# Fitting a minibinder to a DUF924 domain protein

A surface that mixes oily and charged groups poses a chemical problem: a binder must cover the nonpolar side chains without stranding the neighboring charges away from water. The site on this DUF924 domain-containing protein from Woeseiaceae was such a surface, mostly helical, with leucines, valine and methionine set among carboxylates, glutamines and arginines.

Target sequence: MNETTAADVLKFWFDDIEKVRWFKSDPDFDRELEERFGALLAAARNGELTDWCETASGYLALIIVLDQFSRNIFRGRADAFAADDQALQLTLDGIDKGIDEELTLEQRSFFYLPLRHAEDLVMQQLGLRKTRELNAAGYGSDKYALNHLQLIERFGRFPHRNRVLGRADTIEEAQYLADGSAGF

Starting binder: MRFTRRERRAAWARLQRFAERYLRRMFERRGIRGDRDPDRFARAERFFRKAAGLLRDDDESLRRLLRLAD

Predicted starting complex, target first:
């Protein structure tokens, strides 16, 4: 039985680490997350943390574990994406229930990331709309959300994932990747 | 290309009635060979219907989805 709480996750993610670490590939950070939260991620993926959804904070913490910690702990492997539908379900249900409205703007930006991570145009469209709601309230920009949507509109999927997922590039994807585009 | 309110409602109703067709096209574009998994397809349909309902007043989203229908 793990002893890590939702509050521990939120304190770690929003308070204890420098925010630049959210968006950098850093093997030492990835190892730190695996050592501290690997068992927690396994429990979350196995459906063992549903009581965290009793509060908006716990709901958000579960999304971060499934969506963000997966990407650090399983970087460069297909397992990084294996919980994406689980996180997406939480995001969609949470929006429907108004859970996201109880969060700060910064917290909401992570609440919506599963939409931006989906290889699904409707999810990308909802993600862009939610991002623009944050922008209208003074937080962030729509630059990355729009870029993600445009990739899904153009290719139907994220070409940078092809190698890790064992998917053959189309000719258009290979040209896109060869042009040295930034990874998502 | 703006939609009137009536045209928008009719177009969204059509997309929802034919959700399976649009989802199969989306899976095809993703290159999913394991799309014989009915649980995965049913989950995608639930996601589509929930997100589409939240986007019912979004003309740009509607325009993008209608292009996939063609």
């Amino acid at each position: 039985m793990n002893e890590t709480t939702a509050a521990d996750v939120l304190k770690f993610w929003f308070d204890d680490i420098e925010k630049v670490r959210w968006f950098k590939s850093d093997p030492d950070f990835d190892r730190e997350l695996e050592e501290r939260f690997g068992a927690l991620l396994a429990a979350a993926r196995n459906g063992e943390l549903t009581d965290w959804c009793e509060t908006a904070s716990g709901y958000l913490a579960l999304i971060i574990v499934l969506d963000q910690f997966s990407r650090n702990i399983f970087r460069g492997r297909a397992d990084a994406f294996a919980a994406d539908d689980q996180a997406l379900q939480l995001t969609l249900d949470g929006i429907d229930k108004g859970i996201d409205e109880e969060l700060t703007l910064e917290q909401r930006s992570f609440f919506y990331l599963p939409l931006r991570h989906a290889e699904d145009l409707v999810m990308q469209q909802l993600g862009l709309r939610k991002t623009r709601e944050l922008n209208a309230a003074g937080y962030g920009s729509d630059k990355y959300a729009l870029n993600h949507l445009q990739l899904i509109e153009r290719f139907g999927r994220f070409p940078h994932r092809n190698r890790v997922l064992g998917r053959a590039d189309t000719i258009e994807e290979a040209q896109y990747l060869a042009d040295g585009s930034a990874g998502f | 290309m703006r939609f009137t309110r009536r045209e928008r409602r009719a177009a969204w109703a059509r997309l929802q009635r034919f959700a399976e067709r649009y989802l199969r096209r989306m899976f095809e574009r993703r290159g999913i060979r394991g799309d014989r998994d009915p649980d995965r397809f049913a989950r995608a349909e639930r996601f589509f219907r929930k997100a589409a309902g939240l986007l019912r007043d979004d003309d740009e989203s509607l325009r993008r989805l209608l292009r996939l229908a063609d």

The binder had 70 residues, and every higher residue number below belongs to the target. Each variant was made from, and compared with, the best design so far, called the template. All structures and binding outcomes were computational estimates, and none was measured.

## 1. R29N and A51F

R29N with A51F gave a large predicted loss. In binder helix 1, R29 had hydrogen-bonded to the target backbone at E153 and R154, whereas the shorter asparagine only touched G156. In helix 2, A51 had rested on target M123, but phenylalanine met L92 and L126 instead. Either lost reach or added bulk could have been responsible.

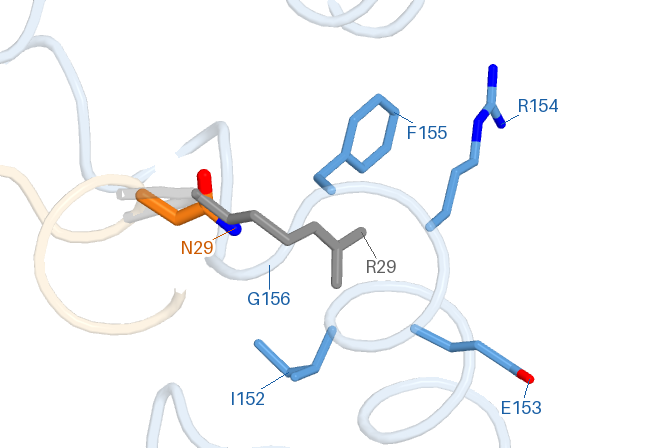
R29N beside target E153, R154 and G156, with the old side chain gray, the new one orange and target residues blue. Throughout, dashed lines are the polar contacts of just the one model drawn; only those that persist from model to model count as bonds in the text.

## 2. R30E and L55E

Computed binding went down sharply with R30E and L55E. Binder R30 had formed a salt bridge with target E119, and L55, in helix 2, had lain against Q125, L126 and R129. The variant could not be placed reliably, so its contacts were unknown. Charge repulsion at E119 and a carboxylate on a nonpolar contact were both plausible causes.

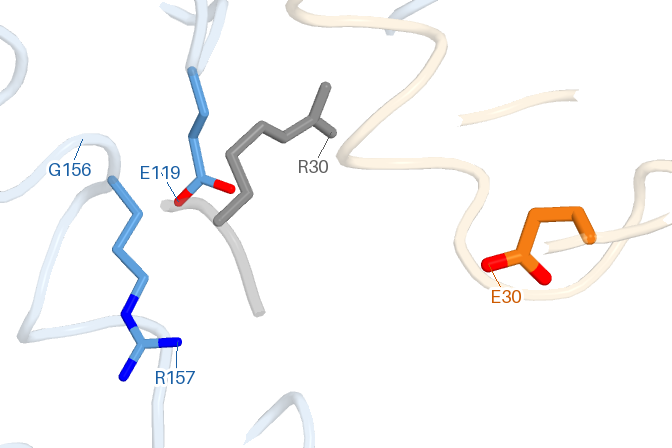
R30E near target E119 and R157, overlaid on the template's pose.

## 3. R30L and L55N

The combination of R30L and L55N also ranked far lower, again without a trustworthy binding arrangement. Neither substitution added a negative charge, so repulsion alone was unlikely to explain both results. Leucine could not pair with target E119, and asparagine offered little nonpolar surface to L126.

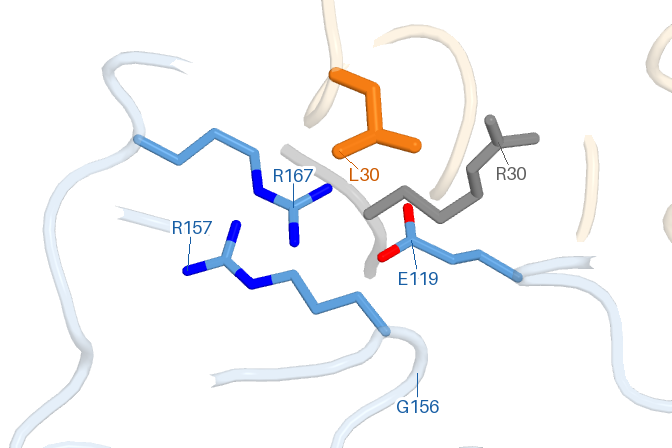
R30L near target E119 and R157, overlaid on the template's pose.

## 4. F47N and S61A

F47N and S61A were predicted to strengthen binding, and this variant became the template. In helix 2, F47 had spread across target D85, L88, Q89, L92 and M123. Asparagine kept the L92 contact and hydrogen-bonded to Q89, perhaps suiting this partly polar spot better. In helix 3, A61 still touched Q125, without the earlier hydrogen bond. Binder R30 and R40 also gained salt bridges to D85. Neither substitution could be credited alone.

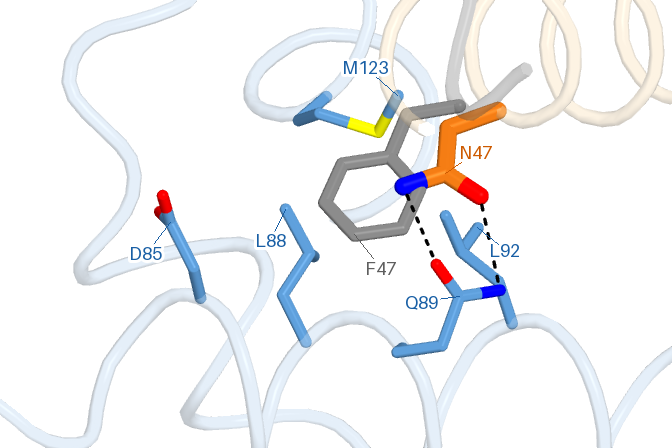
F47N among target D85, Q89, L92 and M123.

## 5. F48T and K50F

A further predicted gain came from F48T and K50F, both in helix 2, and both were carried into the template. Threonine preserved the contact with target V122 using a smaller side chain. F50 gave up lysine's salt bridge to D93 but still lay against L92 and D96. A ring may have covered that leucine better, although the similar contacts left the cause uncertain.

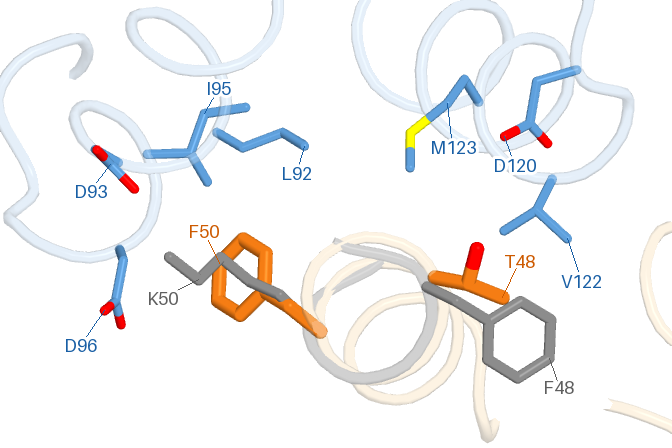
K50F and F48T near target L92, D93, D96 and V122.

## 6. M26L and L68G

M26L plus L68G ranked lower. In helix 1, leucine touched target D120 as methionine had, while glycine removed a marginal contact between helix 3 and L121. These small differences explained little, though flexible glycine may have destabilized the end of the helix.

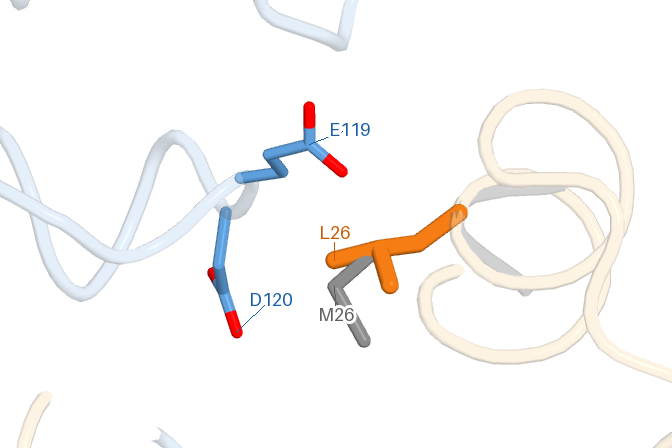
M26L beside target E119 and D120.

## 7. F41Y and L54V

The helix 2 substitutions F41Y and L54V were predicted to be deleterious. Position 41 had no lasting target contact with either ring. V54, like leucine, touched target L126 and hydrogen-bonded through its backbone to R129. The contacts did not explain the loss; valine's weaker preference for helices was one possibility.

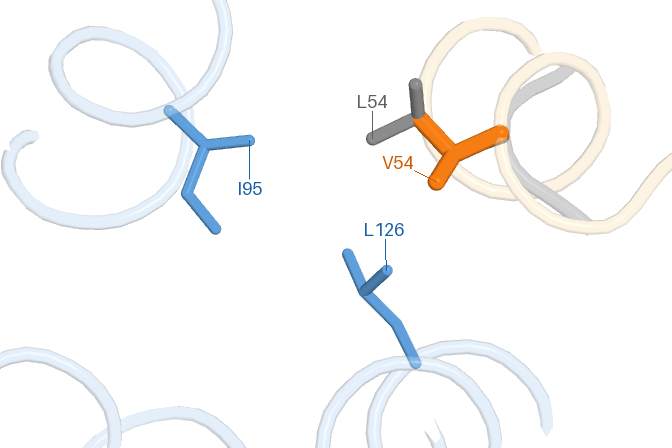
L54V near target I95 and L126.

## 8. D58E and A61V

With D58E and A61V, computed binding fell steeply. In the binder's loop, E58 formed a salt bridge with target R129, which aspartate had only grazed, and V61 stayed against Q125. However, binder Y22 lost its hold on V122, and E60 lost its salt bridge to R132. The branched valine may have shifted helix 3, so that a new ion pair came at the expense of other contacts.

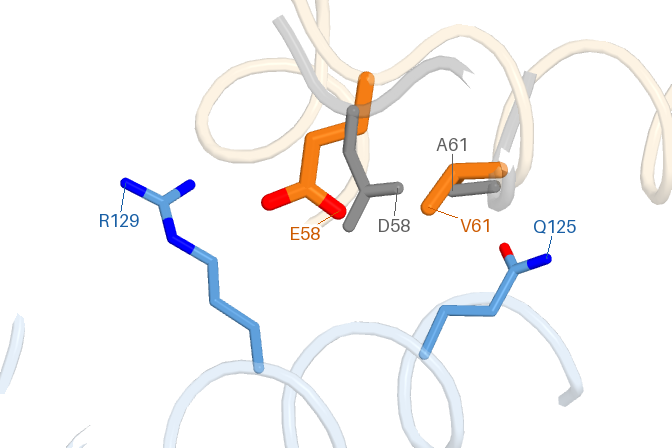
A61V and D58E beside target Q125 and R129.

## 9. R43Q and R56Q

R43Q and R56Q were predicted to be neutral, and the template was retained. In helix 2, Q43 hydrogen-bonded to target Q89, which arginine had scarcely reached. Loop position 56 made no persistent contact before or after. Both arginines seemed dispensable, and the added hydrogen bond brought no evident net benefit.

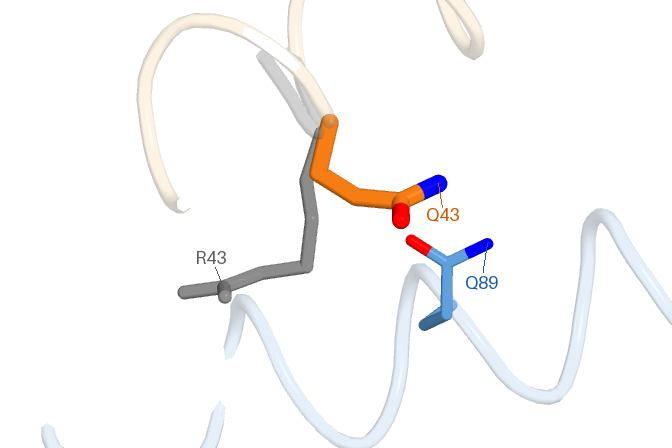
R43Q next to target Q89.

## 10. F50M and L55F

F50M together with L55F was predicted to weaken binding greatly. Methionine kept target L92 but lost D96. F55 reached V122 and left R129, which also lost its hydrogen bond to the backbone of binder L54. The larger ring may have displaced the end of helix 2, though poorer coverage at position 50 could also have contributed.

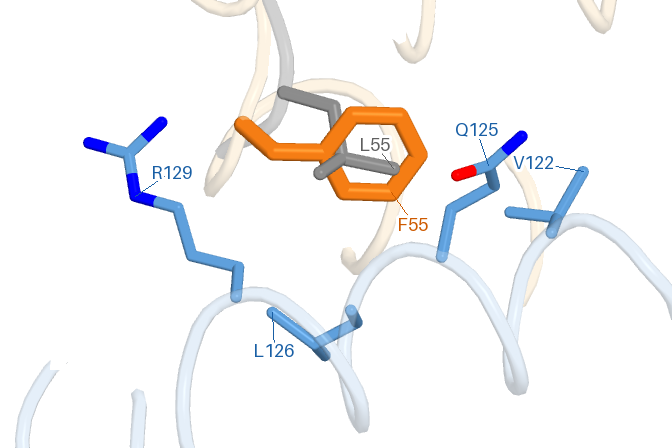
L55F among target V122, Q125, L126 and R129.

## 11. R30H and F50Y

A large predicted loss followed R30H and F50Y. Binder R30 had formed salt bridges with both target D85 and E119, whereas histidine, shorter and mostly uncharged, reached only E119, through packing and a hydrogen bond. Y50 hydrogen-bonded to D96 but left L92. The new hydrogen bonds apparently did not repay the lost charge pairing and nonpolar contact.

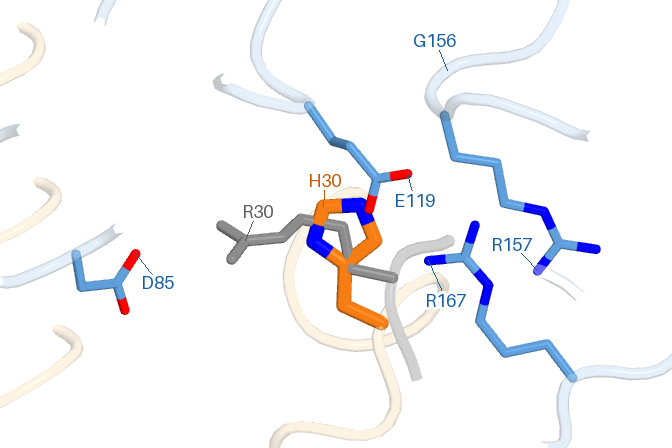
R30H near target D85 and E119.

## 12. N47F and R64A

The variant carrying N47F and R64A ranked much lower. The restored phenylalanine touched target Q89 and L92 but could not make asparagine's hydrogen bond. In helix 3, R64 had lain along Q125 and L149 and paired with E153; alanine barely reached the surface. Arginine's long stem and charged tip may both have mattered, but this pair did not separate the two positions.

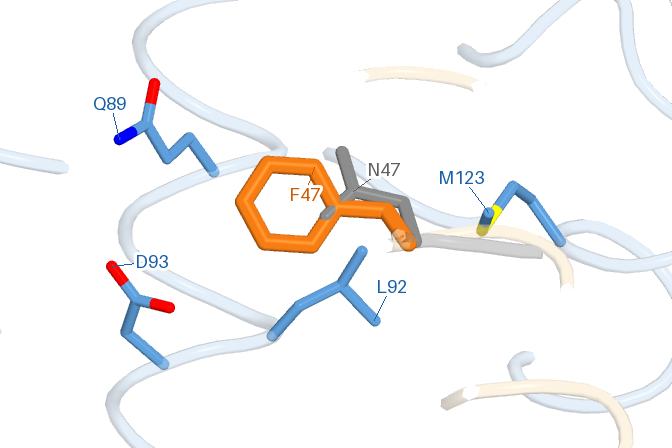
N47F beside target Q89 and L92.

## 13. R40Q and L55I

Computed binding was essentially unchanged by R40Q and L55I, so neither was adopted. Q40 lost the salt bridge to target D85, suggesting that this pairing was expendable. I55 kept leucine's contacts with Q125, L126 and R129, consistent with a position suited to a medium-sized aliphatic side chain.

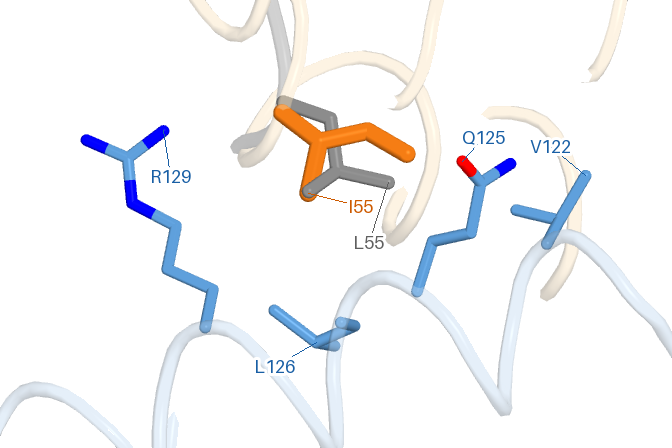
L55I against target Q125, L126 and R129.

## 14. R64I and L65I

Introducing R64I and L65I produced a predicted loss. I64 touched target L121 and E153 but gave up the salt bridge and the contacts with Q125 and L149. I65 kept V122 and lost L121. Missing charge, altered packing or adjacent β-branched residues in helix 3 could each have been costly.

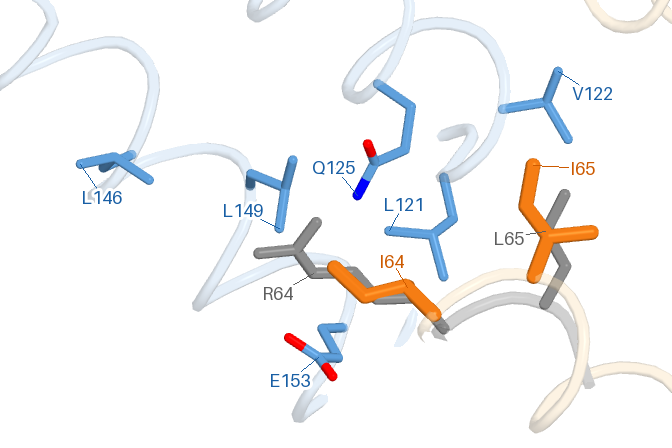
R64I and L65I near target L121, V122, L149 and E153.

## 15. R30M and R64L

R30M and R64L were predicted to be strongly deleterious. M30 still lay against target E119, and L64 against L121 and E153, but the salt bridges to D85, E119 and E153 were gone. Nonpolar contact alone seemed a poor replacement for pairing with these carboxylates.

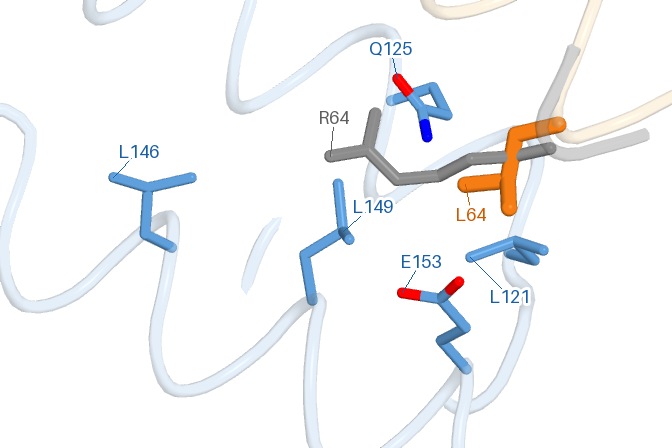
R64L near target L121, L149 and E153.

## 16. R30E and A51L

Pairing R30E with A51L drove computed binding far down. No dependable model of the complex emerged. Glutamate would have faced target D85 and E119 with like charge, while leucine may have crowded the space that alanine occupied against M123.

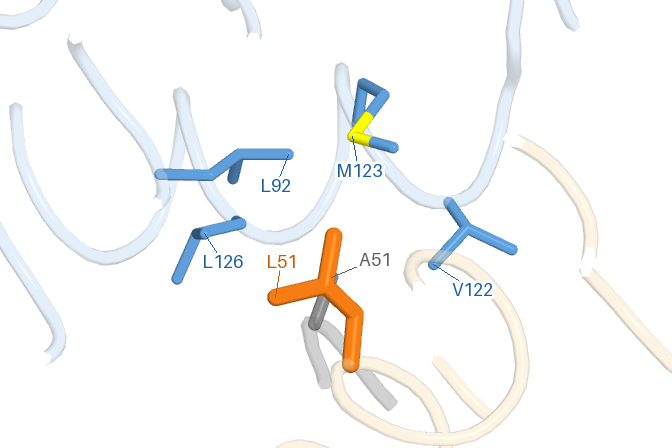
A51L near target L92, M123 and L126.

## 17. R40Y and N47L

R40Y with N47L ranked far below the template. Y40 traded the salt bridge with target D85 for hydrogen bonds to D85 and Q89. L47 touched Q89 and L92 but lost asparagine's hydrogen bond. Since the R40 salt bridge had seemed expendable in variant 13, tyrosine's bulk or the loss of polarity at position 47 was the likelier cause.

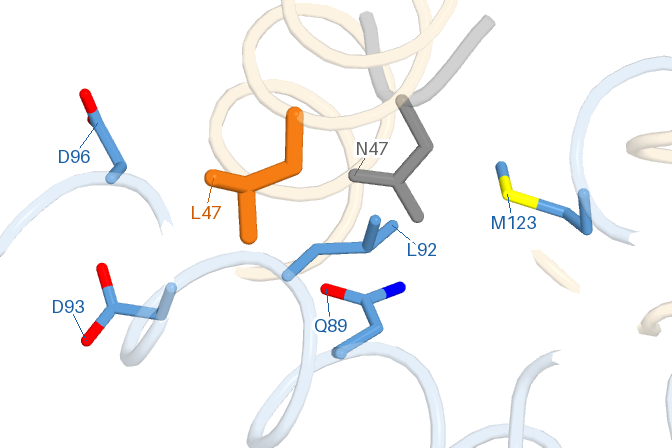
N47L beside target Q89 and L92.

## The final design and what the site favors

The best design was variant 5, carrying F47N, F48T, K50F and S61A. It ranked far higher than the start, with a confidently modelled interface.

Final binder: MRFTRRERRAAWARLQRFAERYLRRMFERRGIRGDRDPDRFARAERNTRFAAGLLRDDDEALRRLLRLAD

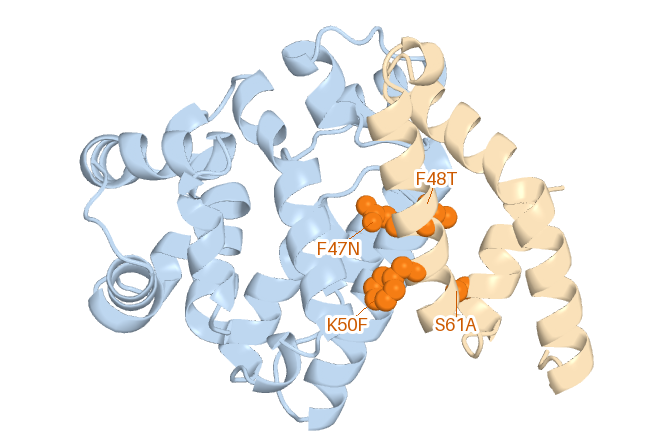
The final complex, with the target pale blue, the binder pale orange and side chains that differ from the start as orange spheres.

Because substitutions came in pairs, preferences at single positions remained inferences. The predictions favored arginine at binder position 30, between target D85 and E119, and at 64, reaching E153. Every variant replacing either ranked lower, whereas arginines at 40, 43 and 56 appeared replaceable by glutamine.

On the nonpolar surface, they favored a close fit: F50 on target L92, small A51 on M123, L54 on L126, leucine or isoleucine at 55 beside it, and L65 on L121 and V122. At the polar margins, they favored asparagine at 47 for Q89 and alanine at 61 against Q125. Threonine sufficed at 48, while Y22 and R29 supplied hydrogen bonds to the target backbone.

The predictions argued against extra bulk at 51 or 61, polar or aromatic residues at 55, and a nonpolar replacement for N47. They also disfavored adding a hydrogen bond or salt bridge at the cost of established packing.